# Variants of an antibody Fv against a Halobacteroidaceae regulator

The starting design was a 234-residue antibody Fv that lay across helices and strands of a putative transcriptional regulator from Halobacteroidaceae. All structures and changes in binding described here were computed, not measured.

Target sequence: MKEKIEDTVPLLKALADERRLQIINLLSCGKMCVCDLTDNLEISQPNMSHHLKVLKNAGLIKATKRGKWVDYELDNERIKELQKNLDFMVTKQPHQPDLEKSNC

Starting design: VH: QVQLVQSGAEVKKPGSSVKVSCKASGGSFNKSDFSWVRQAPGQGLEYLGWIAPIMGSTKYNEKFKGRVTITADKSTSTAYMELSSLRSEDTAVYYCARNIQTPRHKDSEDYWGQGTMVTVSS VL: DVVMTQSPLSLPVTLGQPASISCRSSQSLVDKDGINQLYWFQQRPGQSPRRLIYKASNRDSGVPDRFSGSGSGTDFTLKISRVEAEDVGVYYCMQAIQEIETFGQGTKLEIK

Predicted structure:
């Protein structure tokens, strides 16, 4: 439980932004460069670069160089890990450690 | 329709500078990179460098060692190449080339300007 | 830097006959995705260059199907199955594996 919470917090912090959630949603359609993202979102180029850096540093997206361009895509394995961790944390476990105020 | 129209021919003295413009019409400026290629009389093609404006990046052929500067102006859809400290061996036709990314980036569209003759003579 | 070497440098061909141009690179042009970053250009007399082939084997739009590209790694070939009068010009290969592209020396195709 403790390890899953520690792994999940950085991912949730990176996703806690409307623009970053929009980027994630666009990338569910496939690889995109900054050119594609700025054509679909009303975000300035400096702000777009910041959001992509935040998502990349959290491991939610990965960048691949394509000549003069950089393509971004979801890290599907990392996304699946987030989904599993959230499910685990909200699902009652048979041997979950008791806290002083908890009897489950 | 995509077009690239370059500025007119120039005659320059050694030691001076030249700035060639390349005005793009049509296509997505955000999906474009602009390259500069030159061709000395009777010679092959030589790459000078490129700019990808939306990426905020430029690269130059080290052969030119800071003599070349490539810029772009999104508001006018124009790319520029400036070559300083001109020498007689810089006499060439200077081409701009535009590469436009297609959706999903499977391929790209390649367009060339008409070329600009730059003559360097005393 | 990647050196691009074309052969032949001069290619006289009889109309209707095939032509073949070789391009060799000093380093592999295969990128991390397994794609050959090799491009072919045609420059007709008095005209700007025109891309014919991208990523080694894909024809650009409007390029006749008598043009084909092949090869991988360091050895590439441009073929014209039946040369026509309009094919006169200089053909260049170009690598795009590095940040700055480099061209081969060019192959001048002429009709005998």
């Amino acid at each position: 439980m403790k390890e899953k919470i520690e792994d999940t917090v950085p991912l949730l912090k990176a996703l806690a932004d409307e623009r970053r959630l929009q980027i994630i949603n666009l990338l569910s359609c496939g690889k995109m460069c900054v050119c594609d993202l700025t054509d679909n979102l009303e975000i300035s180029q400096p702000n777009m670069s910041h959001h992509l850096k935040v998502l990349k540093n959290a491991g939610l997206i990965k960048a691949t160089k394509r000549g003069k361009w950089v393509d971004y895509e979801l890290d599907n394995e990392r996304i699946k890990e987030l989904q599993k961790n959230l499910d685990f944390m909200v699902t009652k476990q048979p041997h979950q450690p008791d806290l002083e105020k908890s009897n489950c | 329709q995509v077009q690239l129209v370059q500025s007119g021919a120039e005659v320059k003295k050694p030691g001076s500078s030249v700035k060639v413009s390349c005005k793009a019409s049509g296509g997505s400026f955000n999906k474009s990179d602009f390259s500069w290629v030159r061709q000395a009389p009777g010679q092959g093609l030589e790459y000078l460098g490129w700019i990808a404006p939306i990426m905020g990046s430029t690269k130059y052929n080290e052969k030119f060692k800071g003599r070349v500067t490539i810029t772009a102006d999104k508001s006018t859809s124009t790319a520029y190449m400036e070559l300083s400290s001109l020498r007689s061996e810089d006499t060439a036709v200077y081409y701009c080339a535009r590469n436009i990314q297609t959706p999903r980036h499977k391929d790209s569209e390649d367009y060339w300007g008409q070329g600009t003759m730059v003559t360097v003579s005393s | 830097d990647v050196v691009m070497t074309q052969s032949p440098l001069s290619l006289p061909v009889t109309l209707g006959q095939p032509a073949s141009i070789s391009c060799r690179s000093s380093q592999s042009l295969v990128d991390k995705d397994g794609i050959n970053q090799l491009y072919w250009f045609q420059q007709r007399p008095g005209q700007s260059p025109r891309r014919l082939i991208y990523k080694a084997s894909n024809r650009d739009s409007g390029v006749p199907d008598r043009f084909s590209g092949s090869g991988s790694g360091t050895d590439f070939t441009l073929k014209i199955s039946r040369v026509e009068a309009e094919d006169v010009g200089v053909y260049y290969c170009m690598q795009a594996i590095q940040e700055i592209e480099t061209f081969g020396q060019g192959t001048k195709l002429e009709i005998k």

Numbering is sequential along each chain. Heavy-chain Asp33, Ser35, Tyr47 and Trp50, with light-chain Glu101, surrounded target Lys68. Heavy-chain Ile54 and Met55 covered target Val34 and Trp69, while heavy-chain Gln101 and His105 hydrogen-bonded to target Arg66. Salt bridges joined heavy-chain Lys31 to target Asp36, and light-chain Glu99 to target Lys65.

## 1. Heavy-chain 28 and 32, light-chain 32

Aspartate in place of heavy-chain Ser28, glutamine in place of heavy-chain Ser32 and tyrosine in place of light-chain Lys32 seemed to hurt predicted binding. The serines had only grazed target Asp39 and Trp69, whereas the lysine had hydrogen-bonded to the backbone of target Lys65. The mutant could not be placed reliably, leaving the cause unresolved.

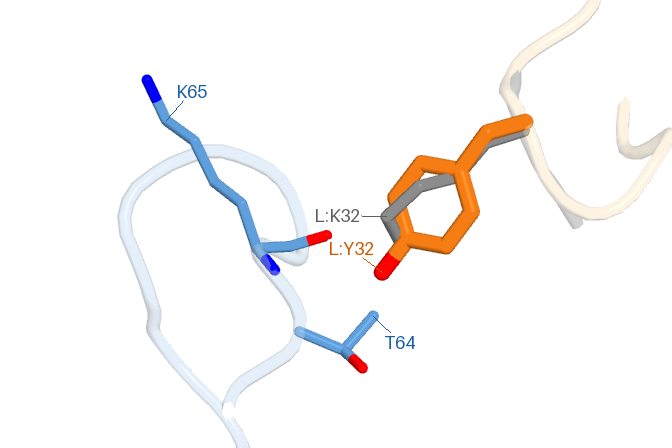
Tyrosine (orange) in place of light-chain Lys32 (gray), overlaid on the parent pose near target Thr64 and Lys65 (blue). In every panel, a dashed line is a polar contact in that particular model; the text goes by what most predictions agree on, which may be fewer bonds.

## 2. Heavy-chain 31

Against the target, the form with arginine in place of heavy-chain Lys31 was predicted to perform better than the parent sequence. Like lysine, arginine rested against target Cys35 and paired with Asp36, but it also formed a salt bridge with target Asp39. Its broad guanidinium group probably suited these neighbouring acids on the helix. Heavy-chain His105 lost its hydrogen bond to target Asp36. The change was carried forward.

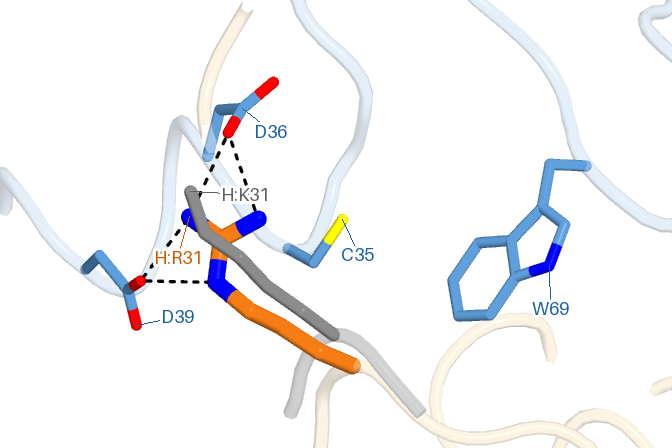
Arginine in place of heavy-chain Lys31, with target Cys35, Asp36 and Asp39.

## 3. Heavy-chain 35

Tryptophan in place of heavy-chain Ser35 rendered the Fv a far weaker predicted binder. Serine had hydrogen-bonded to target Lys68, and no dependable pose emerged for the mutant. The indole ring was probably too large for the space around that lysine.

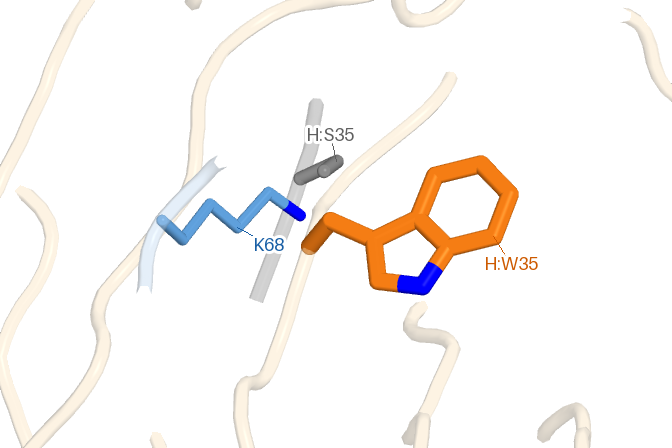
Tryptophan in place of heavy-chain Ser35, with target Lys68.

## 4. Heavy-chain 52, 54 and 101

In the heavy chain, serine in place of Ala52, histidine in place of Ile54 and isoleucine in place of Gln101 appeared to hurt modelled binding severely. Ala52 had brushed target Lys68, Ile54 had lain against target Val34, Thr38, Gln45 and Trp69, and Gln101 had hydrogen-bonded to target Arg66. The new pose was uncertain, but poorer nonpolar packing and the loss of that hydrogen bond were plausible costs.

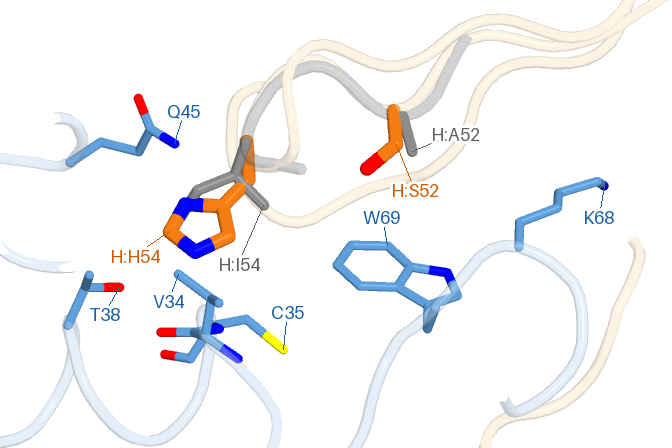
Histidine and serine in place of heavy-chain Ile54 and Ala52, overlaid on the parent pose near target Val34, Lys68 and Trp69.

## 5. Heavy-chain 103 and 106

The mutant with glycine in place of heavy-chain Pro103 and serine in place of heavy-chain Lys106 performed worse than the parent sequence in the predictions. Glycine, like proline, only skimmed target Asp36. Serine came lightly against target Arg66, where lysine had made no lasting contact. These contacts did not explain the decline, although the loop may have become more flexible.

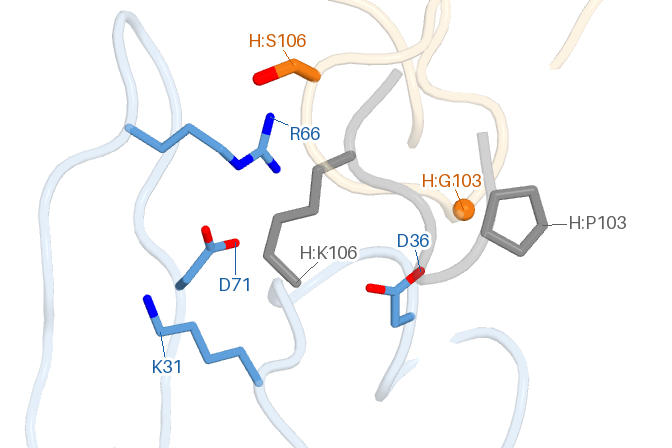
Serine and glycine in place of heavy-chain Lys106 and Pro103, with target Asp36 and Arg66.

## 6. Heavy-chain 101, light-chain 32 and 99

Tyrosine in place of both heavy-chain Gln101 and light-chain Lys32, with glutamine in place of light-chain Glu99, made the modelled binder far less potent. In the parent sequence, these residues had respectively hydrogen-bonded to target Arg66, grazed Thr64 and formed a salt bridge with Lys65. Tyrosine may have fitted poorly beside target Arg66 and Trp69, but there was no trustworthy pose to confirm this.

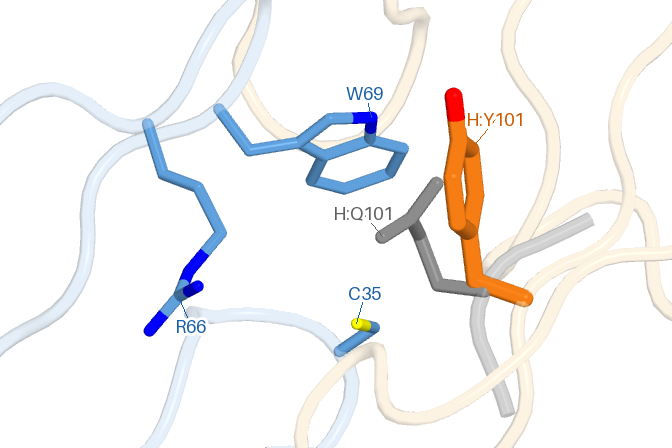
Tyrosine in place of heavy-chain Gln101, with target Arg66 and Trp69.

## 7. Heavy-chain 54, 55 and 103

Leucine in place of Ile54, tryptophan in place of Met55 and alanine in place of Pro103, all heavy-chain changes, seemed to reduce predicted affinity. Ile54 and Met55 had together covered target Val34, Trp69 and Val70, while Pro103 had made little contact. The mutant's placement was unclear. Because the replacements were also hydrophobic, shape may have mattered at this patch.

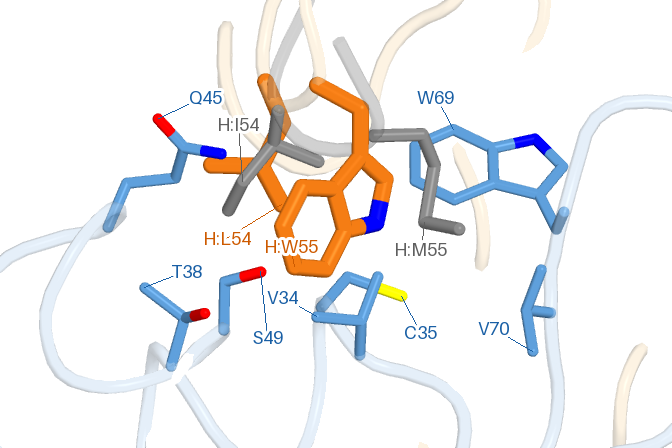
Leucine and tryptophan in place of heavy-chain Ile54 and Met55, with target Val34, Trp69 and Val70.

## 8. Heavy-chain 31 and 104

With lysine in place of heavy-chain Arg31 and glycine in place of heavy-chain Arg104, the Fv was computed to perform worse than the parent sequence. Lysine paired with target Asp39 but not Asp36. Glycine gave up a hydrogen bond to the backbone of target Cys29 and packing against Met32. Heavy-chain His105 gained contacts with target Cys33 and Asp36, apparently too little to compensate.

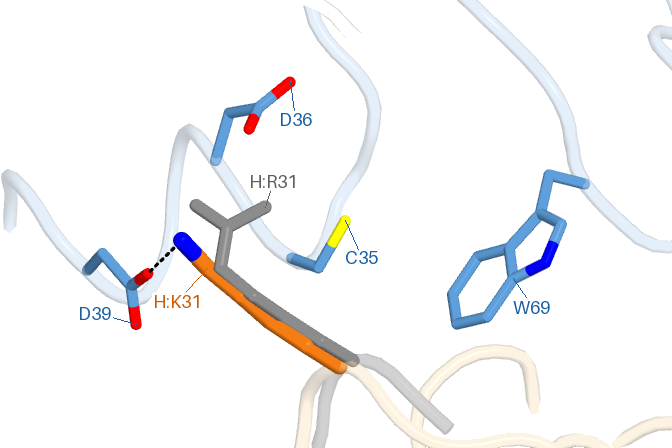
Lysine in place of heavy-chain Arg31, with target Asp36 and Asp39.

## 9. Light-chain 99

Glutamine in place of light-chain Glu99 left the binder's predicted potency about the same. The salt bridge to target Lys65 gave way to faint contacts with target Lys65 and Gly67, suggesting that this charge pair contributed little. The parent sequence was retained.

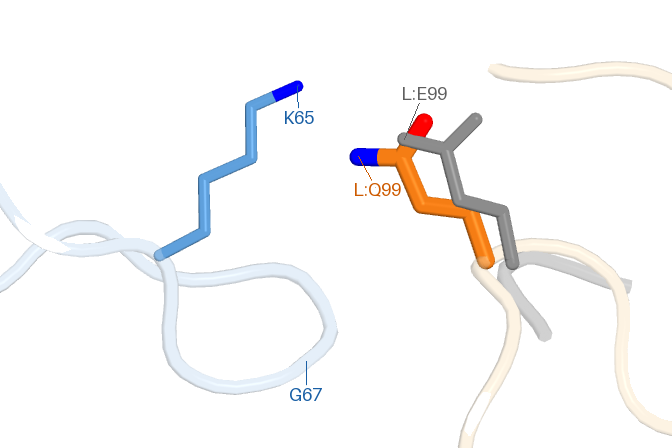
Glutamine in place of light-chain Glu99, with target Lys65 and Gly67.

## 10. Heavy-chain 54, 101 and 106

Glutamine in place of both heavy-chain Ile54 and Lys106, with leucine in place of heavy-chain Gln101, seemed to damage computed binding greatly. No convincing pose was obtained. Lys106 had lacked a stable partner, so the likelier causes were a polar group facing target Val34 and Trp69, and a leucine side chain unable to hydrogen-bond to target Arg66.

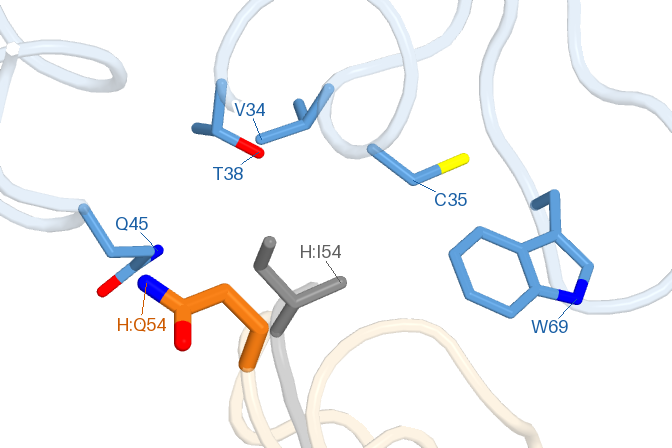
Glutamine in place of heavy-chain Ile54, overlaid on the parent pose near target Val34 and Trp69.

## 11. Heavy-chain 50, light-chain 99 and 101

The form with tyrosine in place of heavy-chain Trp50, asparagine in place of light-chain Glu99 and alanine in place of light-chain Glu101 was predicted to fare far worse than the parent sequence. Its pose was unresolved. Trp50 had pressed against target Lys68, and Glu101 had paired with that lysine's charge. Since neutralising Glu99 had been tolerated in mutant 9, disruption around target Lys68 was the more likely explanation.

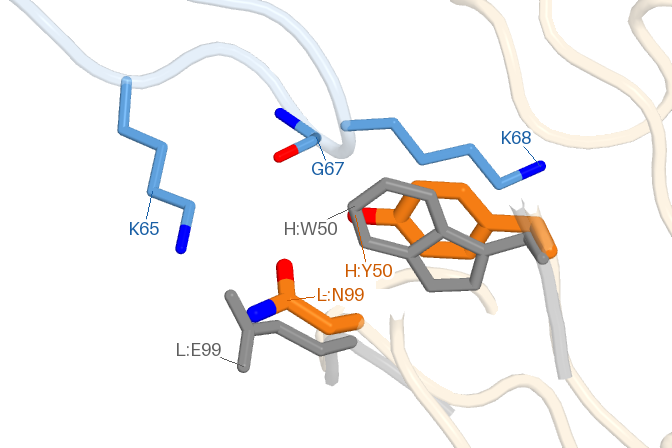
Asparagine in place of light-chain Glu99 and tyrosine in place of heavy-chain Trp50, overlaid on the parent pose near target Lys65 and Lys68.

## 12. Heavy-chain 31

Valine in place of heavy-chain Arg31 rendered the binder far less potent in the predictions, with no reliable pose. Short and uncharged, valine could not reproduce the salt bridges to target Asp36 and Asp39. This isolated change suggested that the position needed a long, positive side chain.

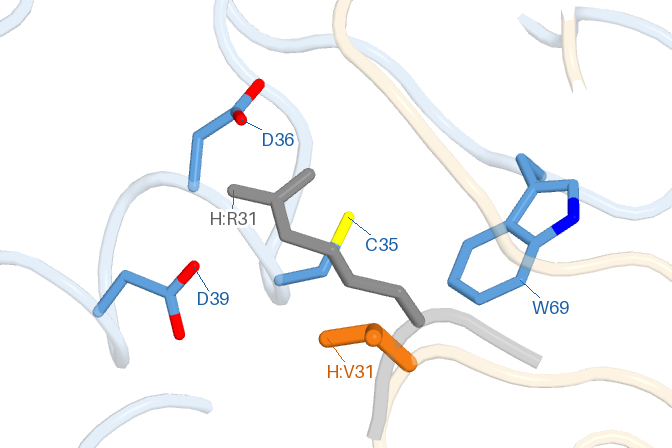
Valine in place of heavy-chain Arg31, overlaid on the parent pose near target Asp36 and Asp39.

## 13. Heavy-chain 32 and 33

Threonine in place of heavy-chain Ser32 and glutamate in place of heavy-chain Asp33 appeared to weaken modelled binding. Threonine still grazed target Trp69, and glutamate preserved the salt bridge to target Lys68 and the hydrogen bond to Trp69. The contacts therefore offered no explanation, though the larger side chains may have strained the fit.

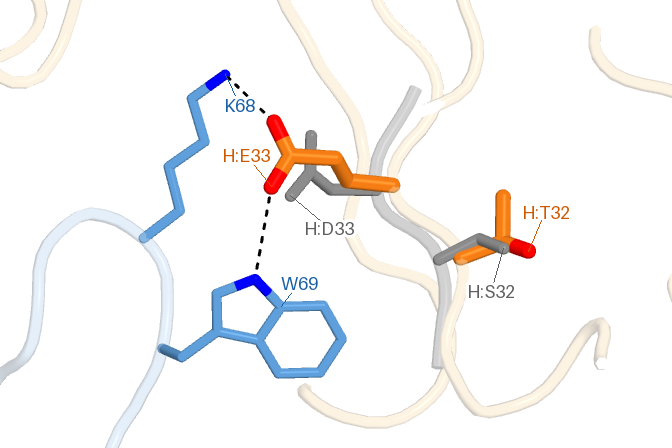
Glutamate and threonine in place of heavy-chain Asp33 and Ser32, with target Lys68 and Trp69.

## 14. Heavy-chain 52, 104 and 110

Against the target, the heavy-chain mutant with valine in place of Ala52, glycine in place of Arg104 and threonine in place of Asp110 was predicted to outperform the parent sequence. Alanine had scarcely reached target Lys68, whereas valine fitted against both Lys68 and Trp69. Glycine lost the contacts with target Cys29 and Met32, and position 110 had no persistent contact before or after. Heavy-chain Ser35 and Tyr47 also stopped hydrogen-bonding to target Lys68, and heavy-chain Met55 left target Val34.

Valine's added packing may have outweighed these losses, but no mutant isolated it. All three changes were carried forward.

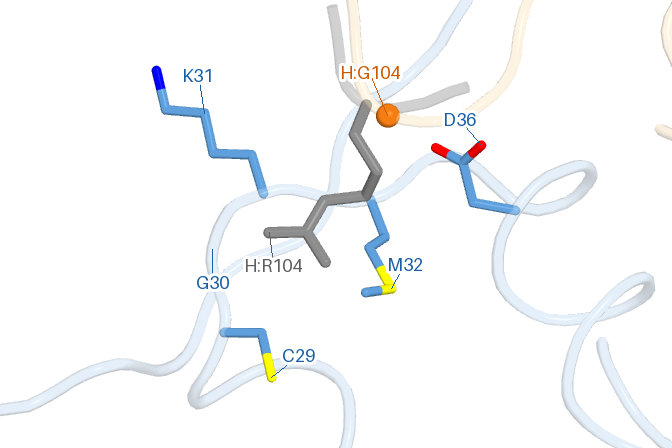
Glycine in place of heavy-chain Arg104, with target Cys29 and Met32.

## 15. Heavy-chain 33, 52 and 106

In the heavy chain, glycine in place of Asp33, methionine in place of Val52 and glutamine in place of Lys106 made predicted binding far weaker. Glycine forfeited the salt bridge to target Lys68 and the hydrogen bond to Trp69, although the new methionine still lay against both. Heavy-chain Ile54 and Met55 shifted their contacts from target Trp69 towards Cys35 and Val34.

The glutamine gained hydrogen bonds to target Arg66 and Asp71, as did heavy-chain Asn99 to target Lys68. These apparently could not offset the lost charge pair and the looser hold on target Trp69.

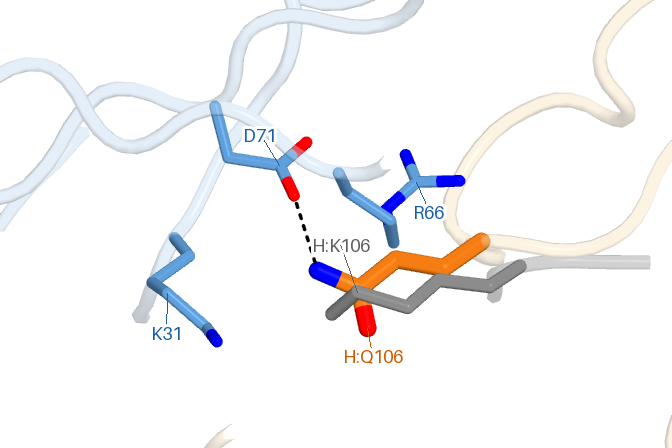
Glutamine in place of heavy-chain Lys106, with target Arg66 and Asp71.

## 16. Heavy-chain 104 and 105

Arginine in place of heavy-chain Gly104 and glycine in place of heavy-chain His105 seemed to help predicted binding. Neither position had engaged the target consistently in the parent sequence. The restored arginine lay against target Cys29 and hydrogen-bonded to its backbone, while the binder's backbone at positions 104 and 105 bonded to target Asp36 and Arg66, respectively. Glycine may have let the loop settle closer. Both changes were kept.

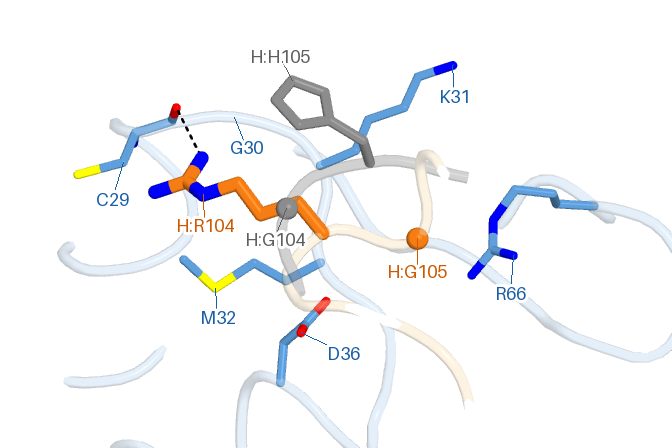
Glycine and arginine in place of heavy-chain His105 and Gly104, with the parent overlaid on the new pose near target Cys29, Asp36 and Arg66.

## 17. Heavy-chain 30 and 104

The form with tyrosine in place of heavy-chain Asn30 and lysine in place of heavy-chain Arg104 was expected to bind less well than the parent sequence. Where asparagine had made only light contact, tyrosine covered target Cys35, Thr38 and Asp39 and hydrogen-bonded to the last. Light-chain Asp33 also gained a salt bridge to target Lys31. The new lysine kept the backbone bond to target Asp36 but lost target Cys29, which may have cost more than was gained.

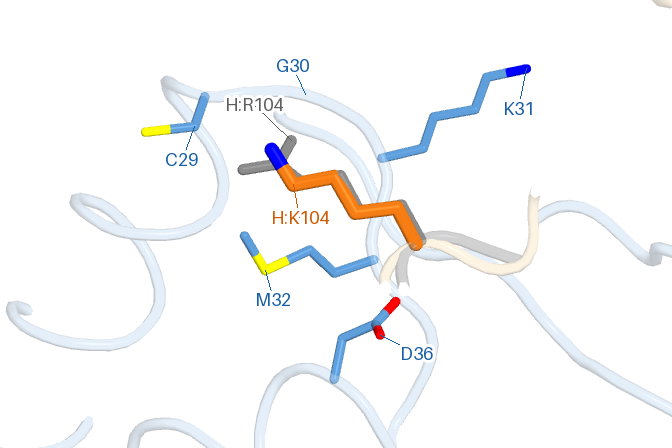
Lysine in place of heavy-chain Arg104, with target Cys29 and Asp36.

## 18. Heavy-chain 31, 32 and 35

Tryptophan in place of Arg31, threonine in place of Ser32 and methionine in place of Ser35, all in the heavy chain, rendered the modelled binder far less potent. No credible pose was found. The serines had only brushed target Trp69 and Lys68. Losing the salt bridges to target Asp36 and Asp39 probably contributed, as in mutant 12, and bulk at position 35 may have added to the cost.

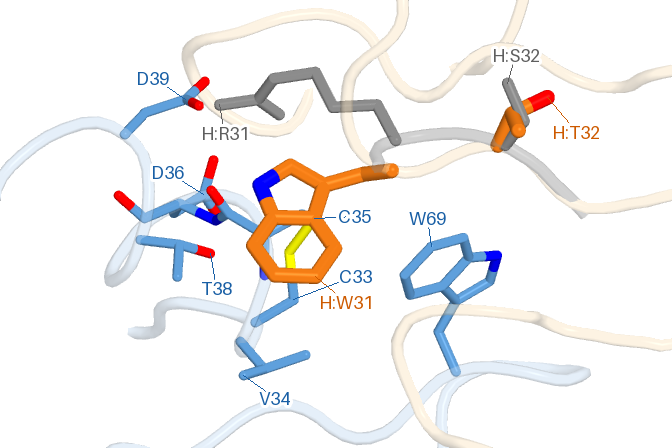
Tryptophan and threonine in place of heavy-chain Arg31 and Ser32, overlaid on the parent pose near target Asp36, Asp39 and Trp69.

## The resulting design and the target's preferences

Mutant 16 was the best overall and was predicted to bind far better than the starting design, with moderate confidence in its interface. Its heavy chain carried arginine in place of Lys31, valine in place of Ala52, glycine in place of His105 and threonine in place of Asp110. The light chain was unchanged.

Final design: VH: QVQLVQSGAEVKKPGSSVKVSCKASGGSFNRSDFSWVRQAPGQGLEYLGWIVPIMGSTKYNEKFKGRVTITADKSTSTAYMELSSLRSEDTAVYYCARNIQTPRGKDSETYWGQGTMVTVSS VL: DVVMTQSPLSLPVTLGQPASISCRSSQSLVDKDGINQLYWFQQRPGQSPRRLIYKASNRDSGVPDRFSGSGSGTDFTLKISRVEAEDVGVYYCMQAIQEIETFGQGTKLEIK

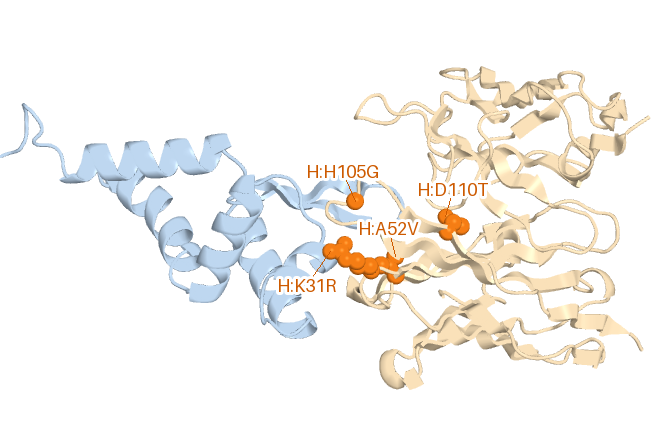
The final complex, with the target pale blue, the binder pale orange and side chains differing from the start as orange spheres.

The predictions favored a binder that enclosed target Lys68 and Trp69, using acids at heavy-chain 33 and light-chain 101, tryptophan at heavy-chain 50 and a compact nonpolar residue such as valine at heavy-chain 52. Heavy-chain Ile54 and Met55 suited the adjoining hydrophobic patch, and heavy-chain Gln101 offered a polar partner for target Arg66. Heavy-chain Arg104 and Gly105 were favored together, reaching target Cys29 and adding backbone hydrogen bonds. These preferences rested on combined changes. The best isolated evidence supported arginine at heavy-chain 31, spanning target Asp36 and Asp39, while the charge on light-chain Glu99 appeared dispensable.

The predictions disfavored uncharged residues at heavy-chain 31 and bulk at heavy-chain 35. They also went against every combination that replaced heavy-chain Asp33, Ile54 or Gln101, even with a close chemical relative.